An arginine near the start of a helix, offering both a positive charge and a long aliphatic stem, marked the binding site on the target, an archaeal tRNA (cytidine(56)-2'-O)-methyltransferase. All structures and binding outcomes described here were computed, and none was measured.

Target sequence: MIVVLRLGHRPERDQRVTTHVALTARALGADEIWVSTEDHDLEKSVRGVVSRFGGNFSIKTGVEWRKAIRSWKGTVVHLTMYGERLSDALPTLRDQDLLIVVGAEKVPRAVYDLAHRNISVGSQPHSEIAALAILLDRHFSGKALNEDFGGPMKIVPNPRGKTVIDSRDEVKARNPSKQG

Starting 69-residue minibinder: GIKRDDLIEILTDLIIFFQDDESDEELYELVKEEFKKQGMKLTRSQIVKVADIFKNSGSTEEVYKMANQ

That arginine, target Arg16, met binder Ile15, Asp20 and Phe54, while the binder's first helix supplied most of the interface. Each step substituted binder residues in the working design, the best one up to that point, and was judged against it.

The first step changed Asp5 to Leu and Glu34 to Asp. Asp5 had formed a salt bridge with target Lys44, whereas Glu34 had no stable partner. Predicted affinity decreased sharply, and the variant could not be placed reliably. Loss of the bridge was a plausible cause, though not an isolated one.

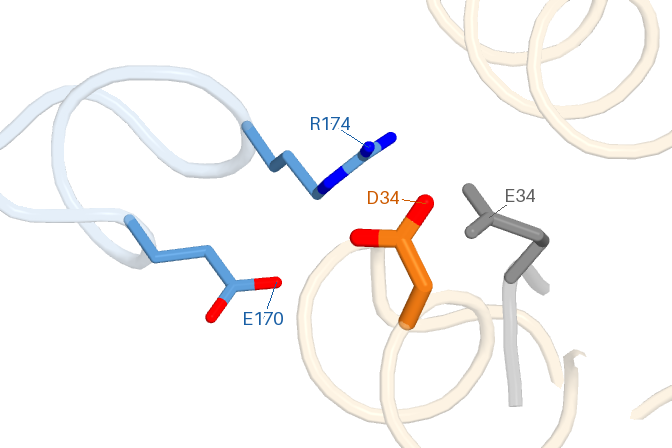
Glu34 to Asp overlaid on the earlier pose near target Glu170 and Arg174, with the old side chain gray, the new one orange and target residues blue. Each close-up shows one of several predicted models, with close polar atoms joined by dashes; the description keeps to bonds found in a majority of the models.

Step 2 combined Asp5 to Asn, Glu9 to Gly, Lys37 to Ile and Phe54 to Val. Asp5 had paired with target Lys44, Glu9 had grazed target Arg52, and Phe54 had rested against target Arg16. The variant was predicted to bind much worse and had no dependable pose. Lost contacts or a helix-weakening glycine could have been responsible.

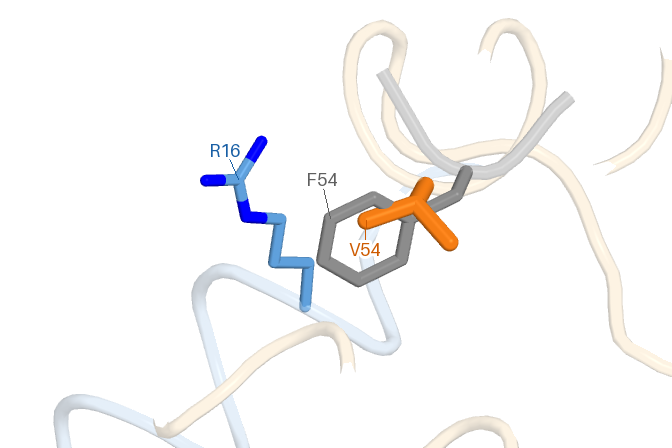
Phe54 to Val overlaid on the earlier pose beside target Arg16.

Step 3 changed Asp5 to Phe, Ile8 to Glu, Asp13 to Gly and the noncontacting Gln38 to Met. The aspartates had bridged to target Lys44 and Arg52, and Ile8 had nestled against target Asp41, Lys44 and Ser45. The set was predicted to be strongly deleterious, leaving the binding mode unresolved. Both bridging charges were gone, and Glu8 may have repelled target Asp41.

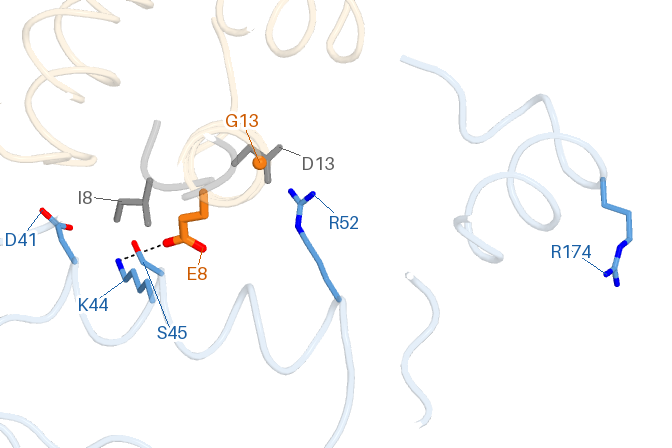
Ile8 to Glu and Asp13 to Gly, with target Asp41, Lys44, Ser45 and Arg52.

In step 4, Ile15 to Asn accompanied Ser59 to His. Ile15 had packed against target Arg16, Thr19 and His20, while Ser59 had skimmed target Glu12 and Gln15. Predicted affinity fell steeply, and no credible complex emerged. A polar amide may have been costly to bury at position 15.

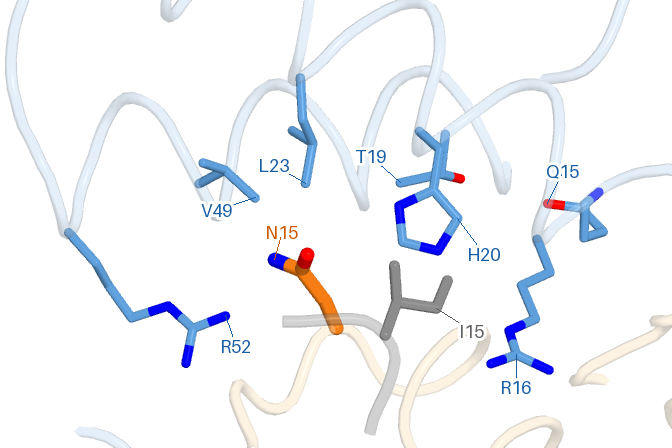
Ile15 to Asn overlaid on the earlier pose near target Arg16, Thr19 and His20.

Step 5 introduced Ile8 to Leu, Phe18 to Asp, Lys37 to Gln and Ser59 to Lys. Ile8 had lain against target Asp41, Lys44 and Ser45; Phe18 had brushed target Arg16, and Ser59 target Glu12 and Gln15. The variant was predicted to bind worse. Its placement was uncertain, so the contacts offered no explanation.

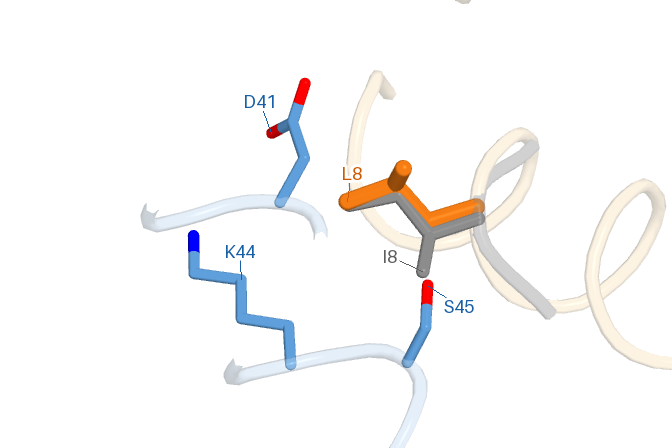
Ile8 to Leu, with target Asp41, Lys44 and Ser45.

Step 6 changed Glu62 to Leu, at a fourth-helix position without a persistent target contact. Predicted affinity increased, and the variant became the working design. Leu62 only grazed target Glu12, but binder Ser57 now packed against target Arg13 and formed backbone-to-backbone hydrogen bonds with target Gln15 and Arg16. Removing a negative charge near target Glu12 may have let the adjoining binder loop settle closer.

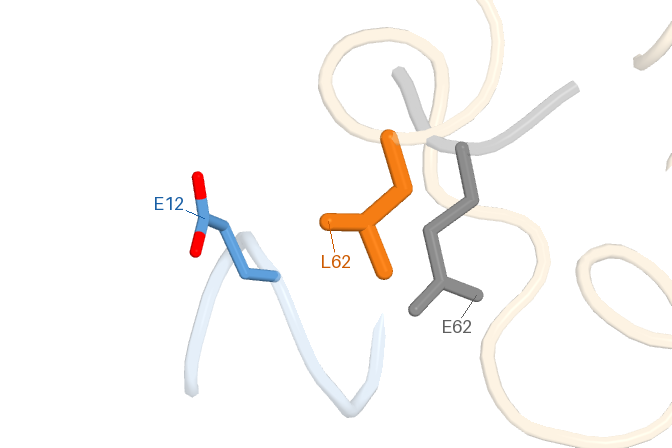
Glu62 to Leu, with target Glu12.

Step 7 tested Asp13 to Asn, at the salt bridge with target Arg52. The substitution was predicted to be neutral and was not kept. Asn13 hydrogen bonded to the same arginine, suggesting that an uncharged polar group sufficed.

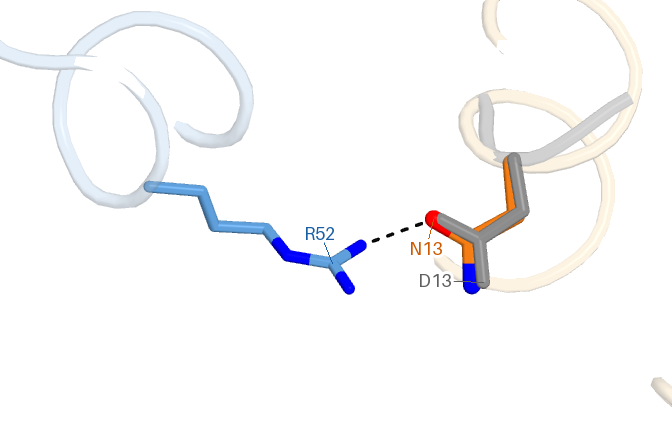
Asp13 to Asn, with target Arg52.

Step 8 changed Phe54 to Asp, replacing the third-helix ring that lay against target Arg16. Predicted affinity decreased greatly, with no reliable pose. The arginine apparently favored a broad packing surface here over a short side chain of opposite charge.

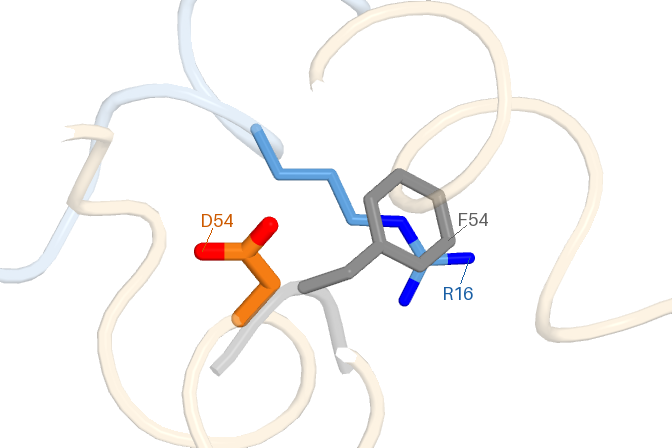
Phe54 to Asp overlaid on the earlier pose beside target Arg16.

Step 9 paired Ile15 to Val with Leu30 to Met. In the working design, Ile15 had contacted target Arg16 and Thr19, and Leu30 had just reached target Arg174. The pair was predicted to be beneficial, and both were carried forward. Val15 still packed against target Thr19, while Met30 had no lasting contact. The smaller nonpolar residue may have fitted more easily, but the contacts did not explain the gain.

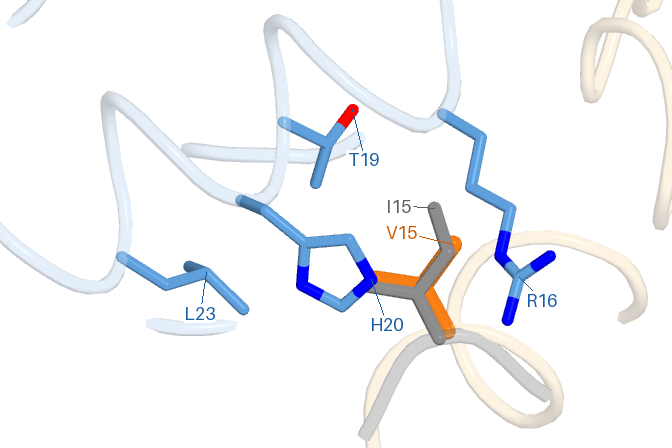
Ile15 to Val, with target Arg16, Thr19, His20 and Leu23.

Step 10 combined Asp13 to Asn, Asp21 to Gly, Gln38 to Lys and Ala67 to Leu. Only Asp13, bridged to target Arg52, had steadily engaged the target. The variant was predicted to bind better, and all four substitutions joined the working design. Asn13 again hydrogen bonded to target Arg52, and the others stayed off the interface. Because Asn13 alone had been neutral, the gain probably involved the others, perhaps through overall charge or folding.

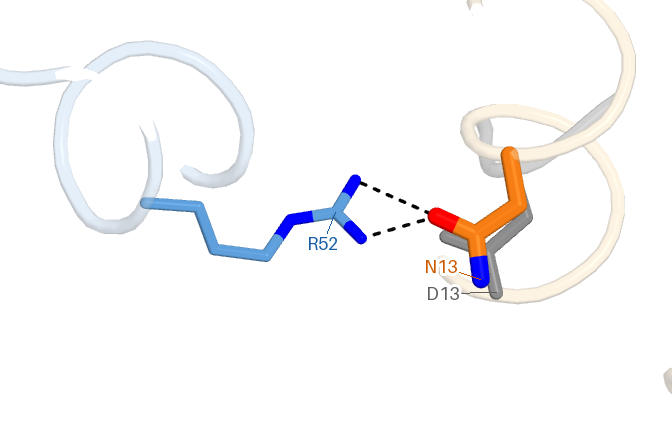
Asp13 to Asn beside target Arg52.

Step 11 changed Thr12 to Asn, Phe54 to Glu, Asn56 to Lys and Ser59 to His. Thr12 had hydrogen bonded to and packed against target Ser45; the others had met target Arg16, Arg13 (faintly) and Glu12, respectively. A large decrease in predicted affinity followed. Asn12 hydrogen bonded to target Ser45 and Arg52, Glu54 bridged to target Arg16, and His59 lay against target Pro11 and Glu12. However, binder Ile8 lost its packing with target Ser45, and binder Glu61 approached the like-charged target Asp41. The added polar contacts apparently could not offset lost packing and repulsion.

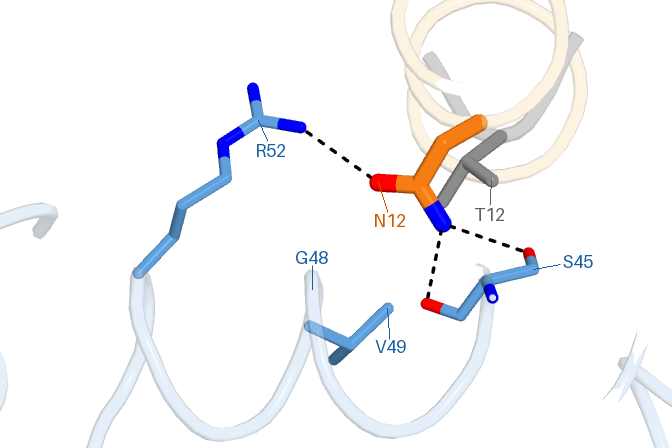
Thr12 to Asn, with target Ser45, Gly48, Val49 and Arg52.

Step 12 changed Lys55 to Leu, where the lysine had lightly touched target Arg16. The substitution was predicted to be deleterious. Leu55 made a backbone hydrogen bond to that arginine, which did not account for the decline.

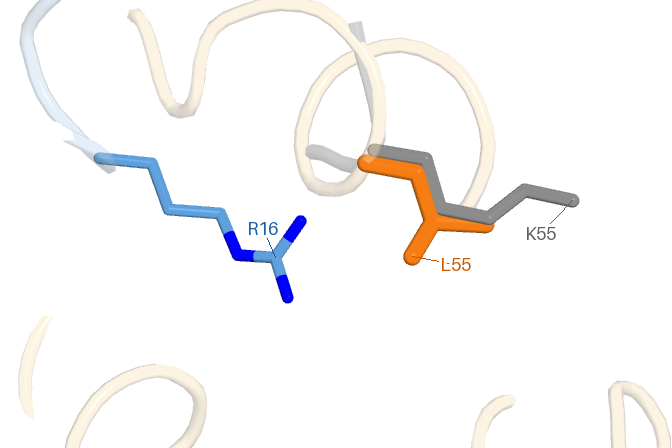
Lys55 to Leu, with target Arg16.

Step 13 tried Lys55 to Trp, at the same marginal contact with target Arg16. Predicted affinity decreased, although Trp55 packed against the arginine and both it and binder Phe54 made backbone hydrogen bonds to it. The two nonpolar replacements suggested that lysine's charge or polarity mattered in a way the contacts did not reveal.

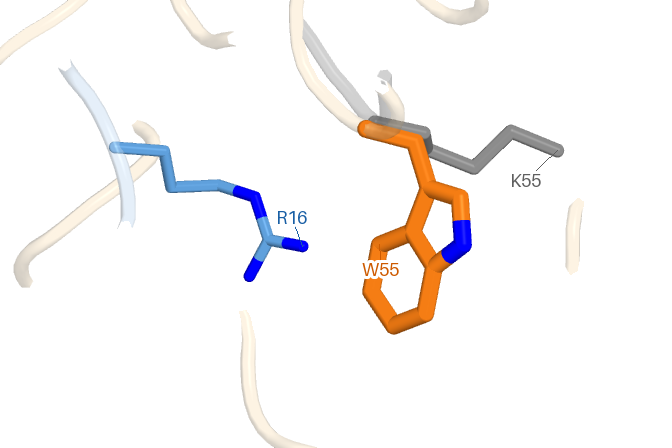
Lys55 to Trp, with target Arg16.

Step 14 brought together Asn13 to Tyr, the noncontacting Glu26 to Gln, Phe54 to Asp and Glu61 to Ser. Asn13 had hydrogen bonded to target Arg52, Phe54 had leaned on target Arg16, and Glu61 had sat near the like-charged target Glu12. The variant was predicted to bind far worse. Ser61 hydrogen bonded to target Glu12, but Tyr13 scarcely reached target Arg52. Asp54 bridged to target Arg16 while binder Asp20 lost its own bridge, so the ring may have been given up for no net gain in charge pairing.

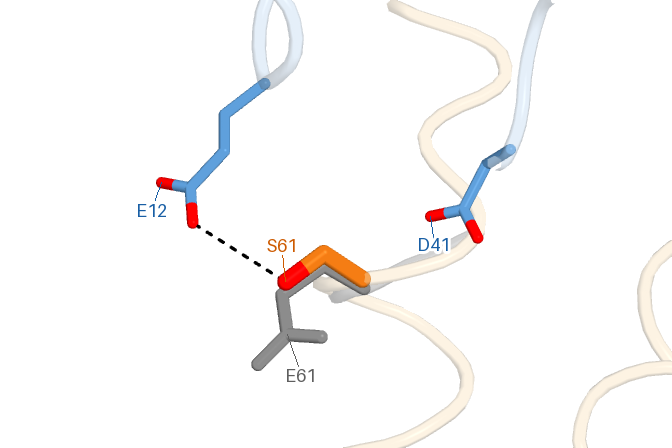
Glu61 to Ser, with target Glu12 and Asp41.

Step 15 changed Ile8 to Arg, Phe54 to Ser, Gly58 to Trp and Thr60 to Asn. Ile8 and Thr60 had both packed against target Asp41, and Phe54 against target Arg16. Thr60 had also hydrogen bonded to target Gln15, which Gly58 skirted. Predicted affinity dropped sharply, and no trustworthy pose remained. Lost packing or a crowded loop could each have contributed.

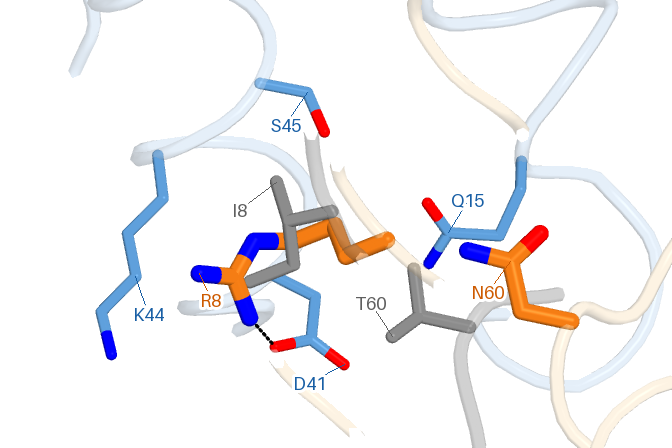
Ile8 to Arg and Thr60 to Asn, with target Gln15, Asp41, Lys44 and Ser45.

Step 16 comprised Arg4 to Lys, Val15 to Ser, Ser57 to Lys and Gly58 to Asp. Arg4 had bridged to target Asp41, Val15 had contacted target Thr19 and His20, and the two loop residues had run alongside target Gln15 and Arg16. The set was predicted to be highly deleterious, with the complex poorly defined. Polarity at position 15 or disturbed backbone pairing were possible causes.

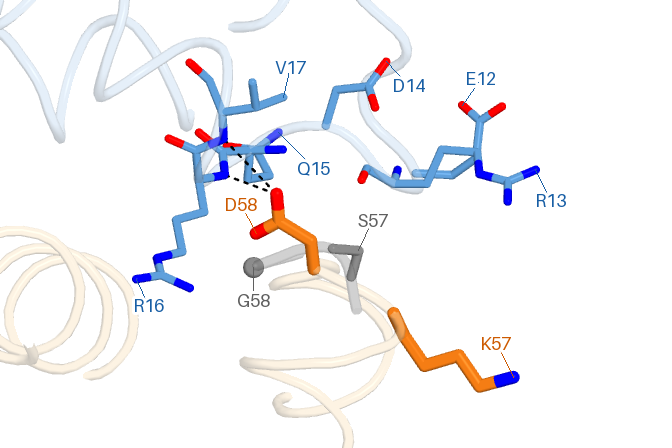
Gly58 to Asp and Ser57 to Lys, with target Glu12 through Val17.

Step 17 changed Thr60 to Arg. The threonine had hydrogen bonded to target Gln15 through backbone and side chain and packed against target Asp41. The variant was predicted to bind worse. Arg60 kept that packing and added a salt bridge to target Asp41, but lost the bonds to target Gln15, which were probably worth more.

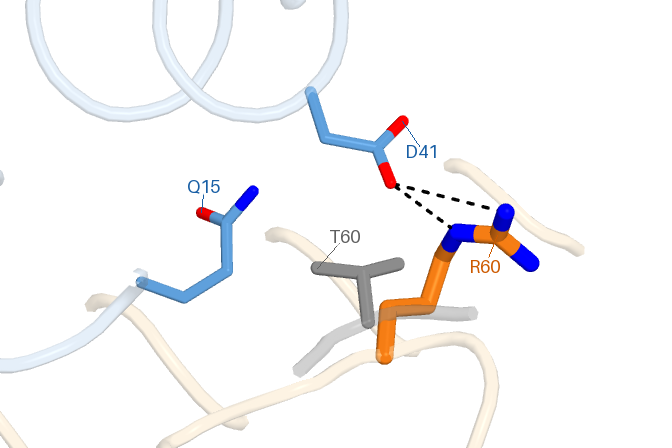
Thr60 to Arg, with target Gln15 and Asp41.

Step 18 changed Glu26 to Asp, at a second-helix position lacking a stable target partner. Predicted affinity was essentially unchanged, and the substitution was not retained. Asp26 likewise made no regular contact, consistent with a conservative change outside the interface.

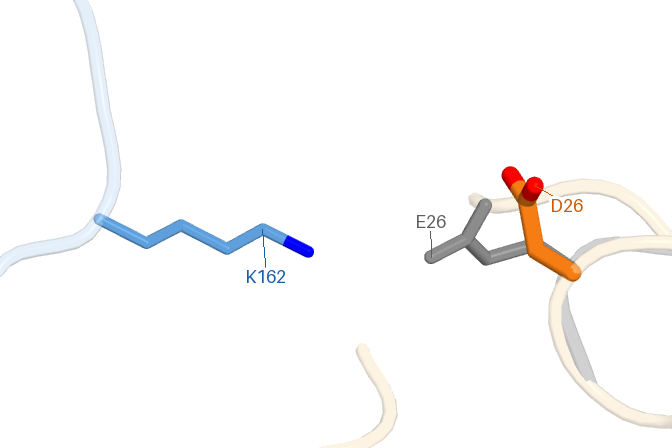
Glu26 to Asp, with target Lys162.

The best design was that of step 10, predicted to bind far better than the start, with a confidently modelled interface. It carried Asp13 to Asn, Ile15 to Val, Asp21 to Gly, Leu30 to Met, Gln38 to Lys, Glu62 to Leu and Ala67 to Leu.

Final sequence: GIKRDDLIEILTNLVIFFQDGESDEELYEMVKEEFKKKGMKLTRSQIVKVADIFKNSGSTELVYKMLNQ

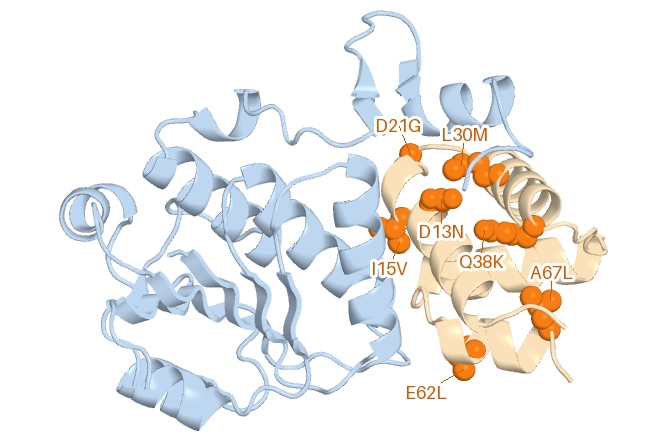
The final complex, with the target pale blue, the binder pale orange and side chains differing from the start as orange spheres.

Overall, the predictions favored a first helix with branched nonpolar side chains: Ile8 against target Asp41, Lys44 and Ser45, Val15 against target Thr19 and His20, and Ile16 against target Val49 and Phe53. Around them, binder Arg4, Asp5, Asp20 and Glu22 paired with target Asp41, Lys44, Arg16 and Lys162, respectively, and Thr12 hydrogen bonded to target Ser45, although none of these positions was tested alone. Target Arg52 accepted either Asp or Asn at binder position 13.

Single substitutions gave the firmest predictions, favoring the Phe54 ring against target Arg16, Thr60 hydrogen bonded to target Gln15, and leucine over glutamate at position 62, which came with backbone pairing between binder Ser57 and the target. The predictions disfavored acids at position 54, large nonpolar residues at 55, arginine at 60 and, less certainly, polar residues at 8 and 15. New salt bridges were not favored when they came at the expense of the ring at 54 or the hydrogen bonds at 60.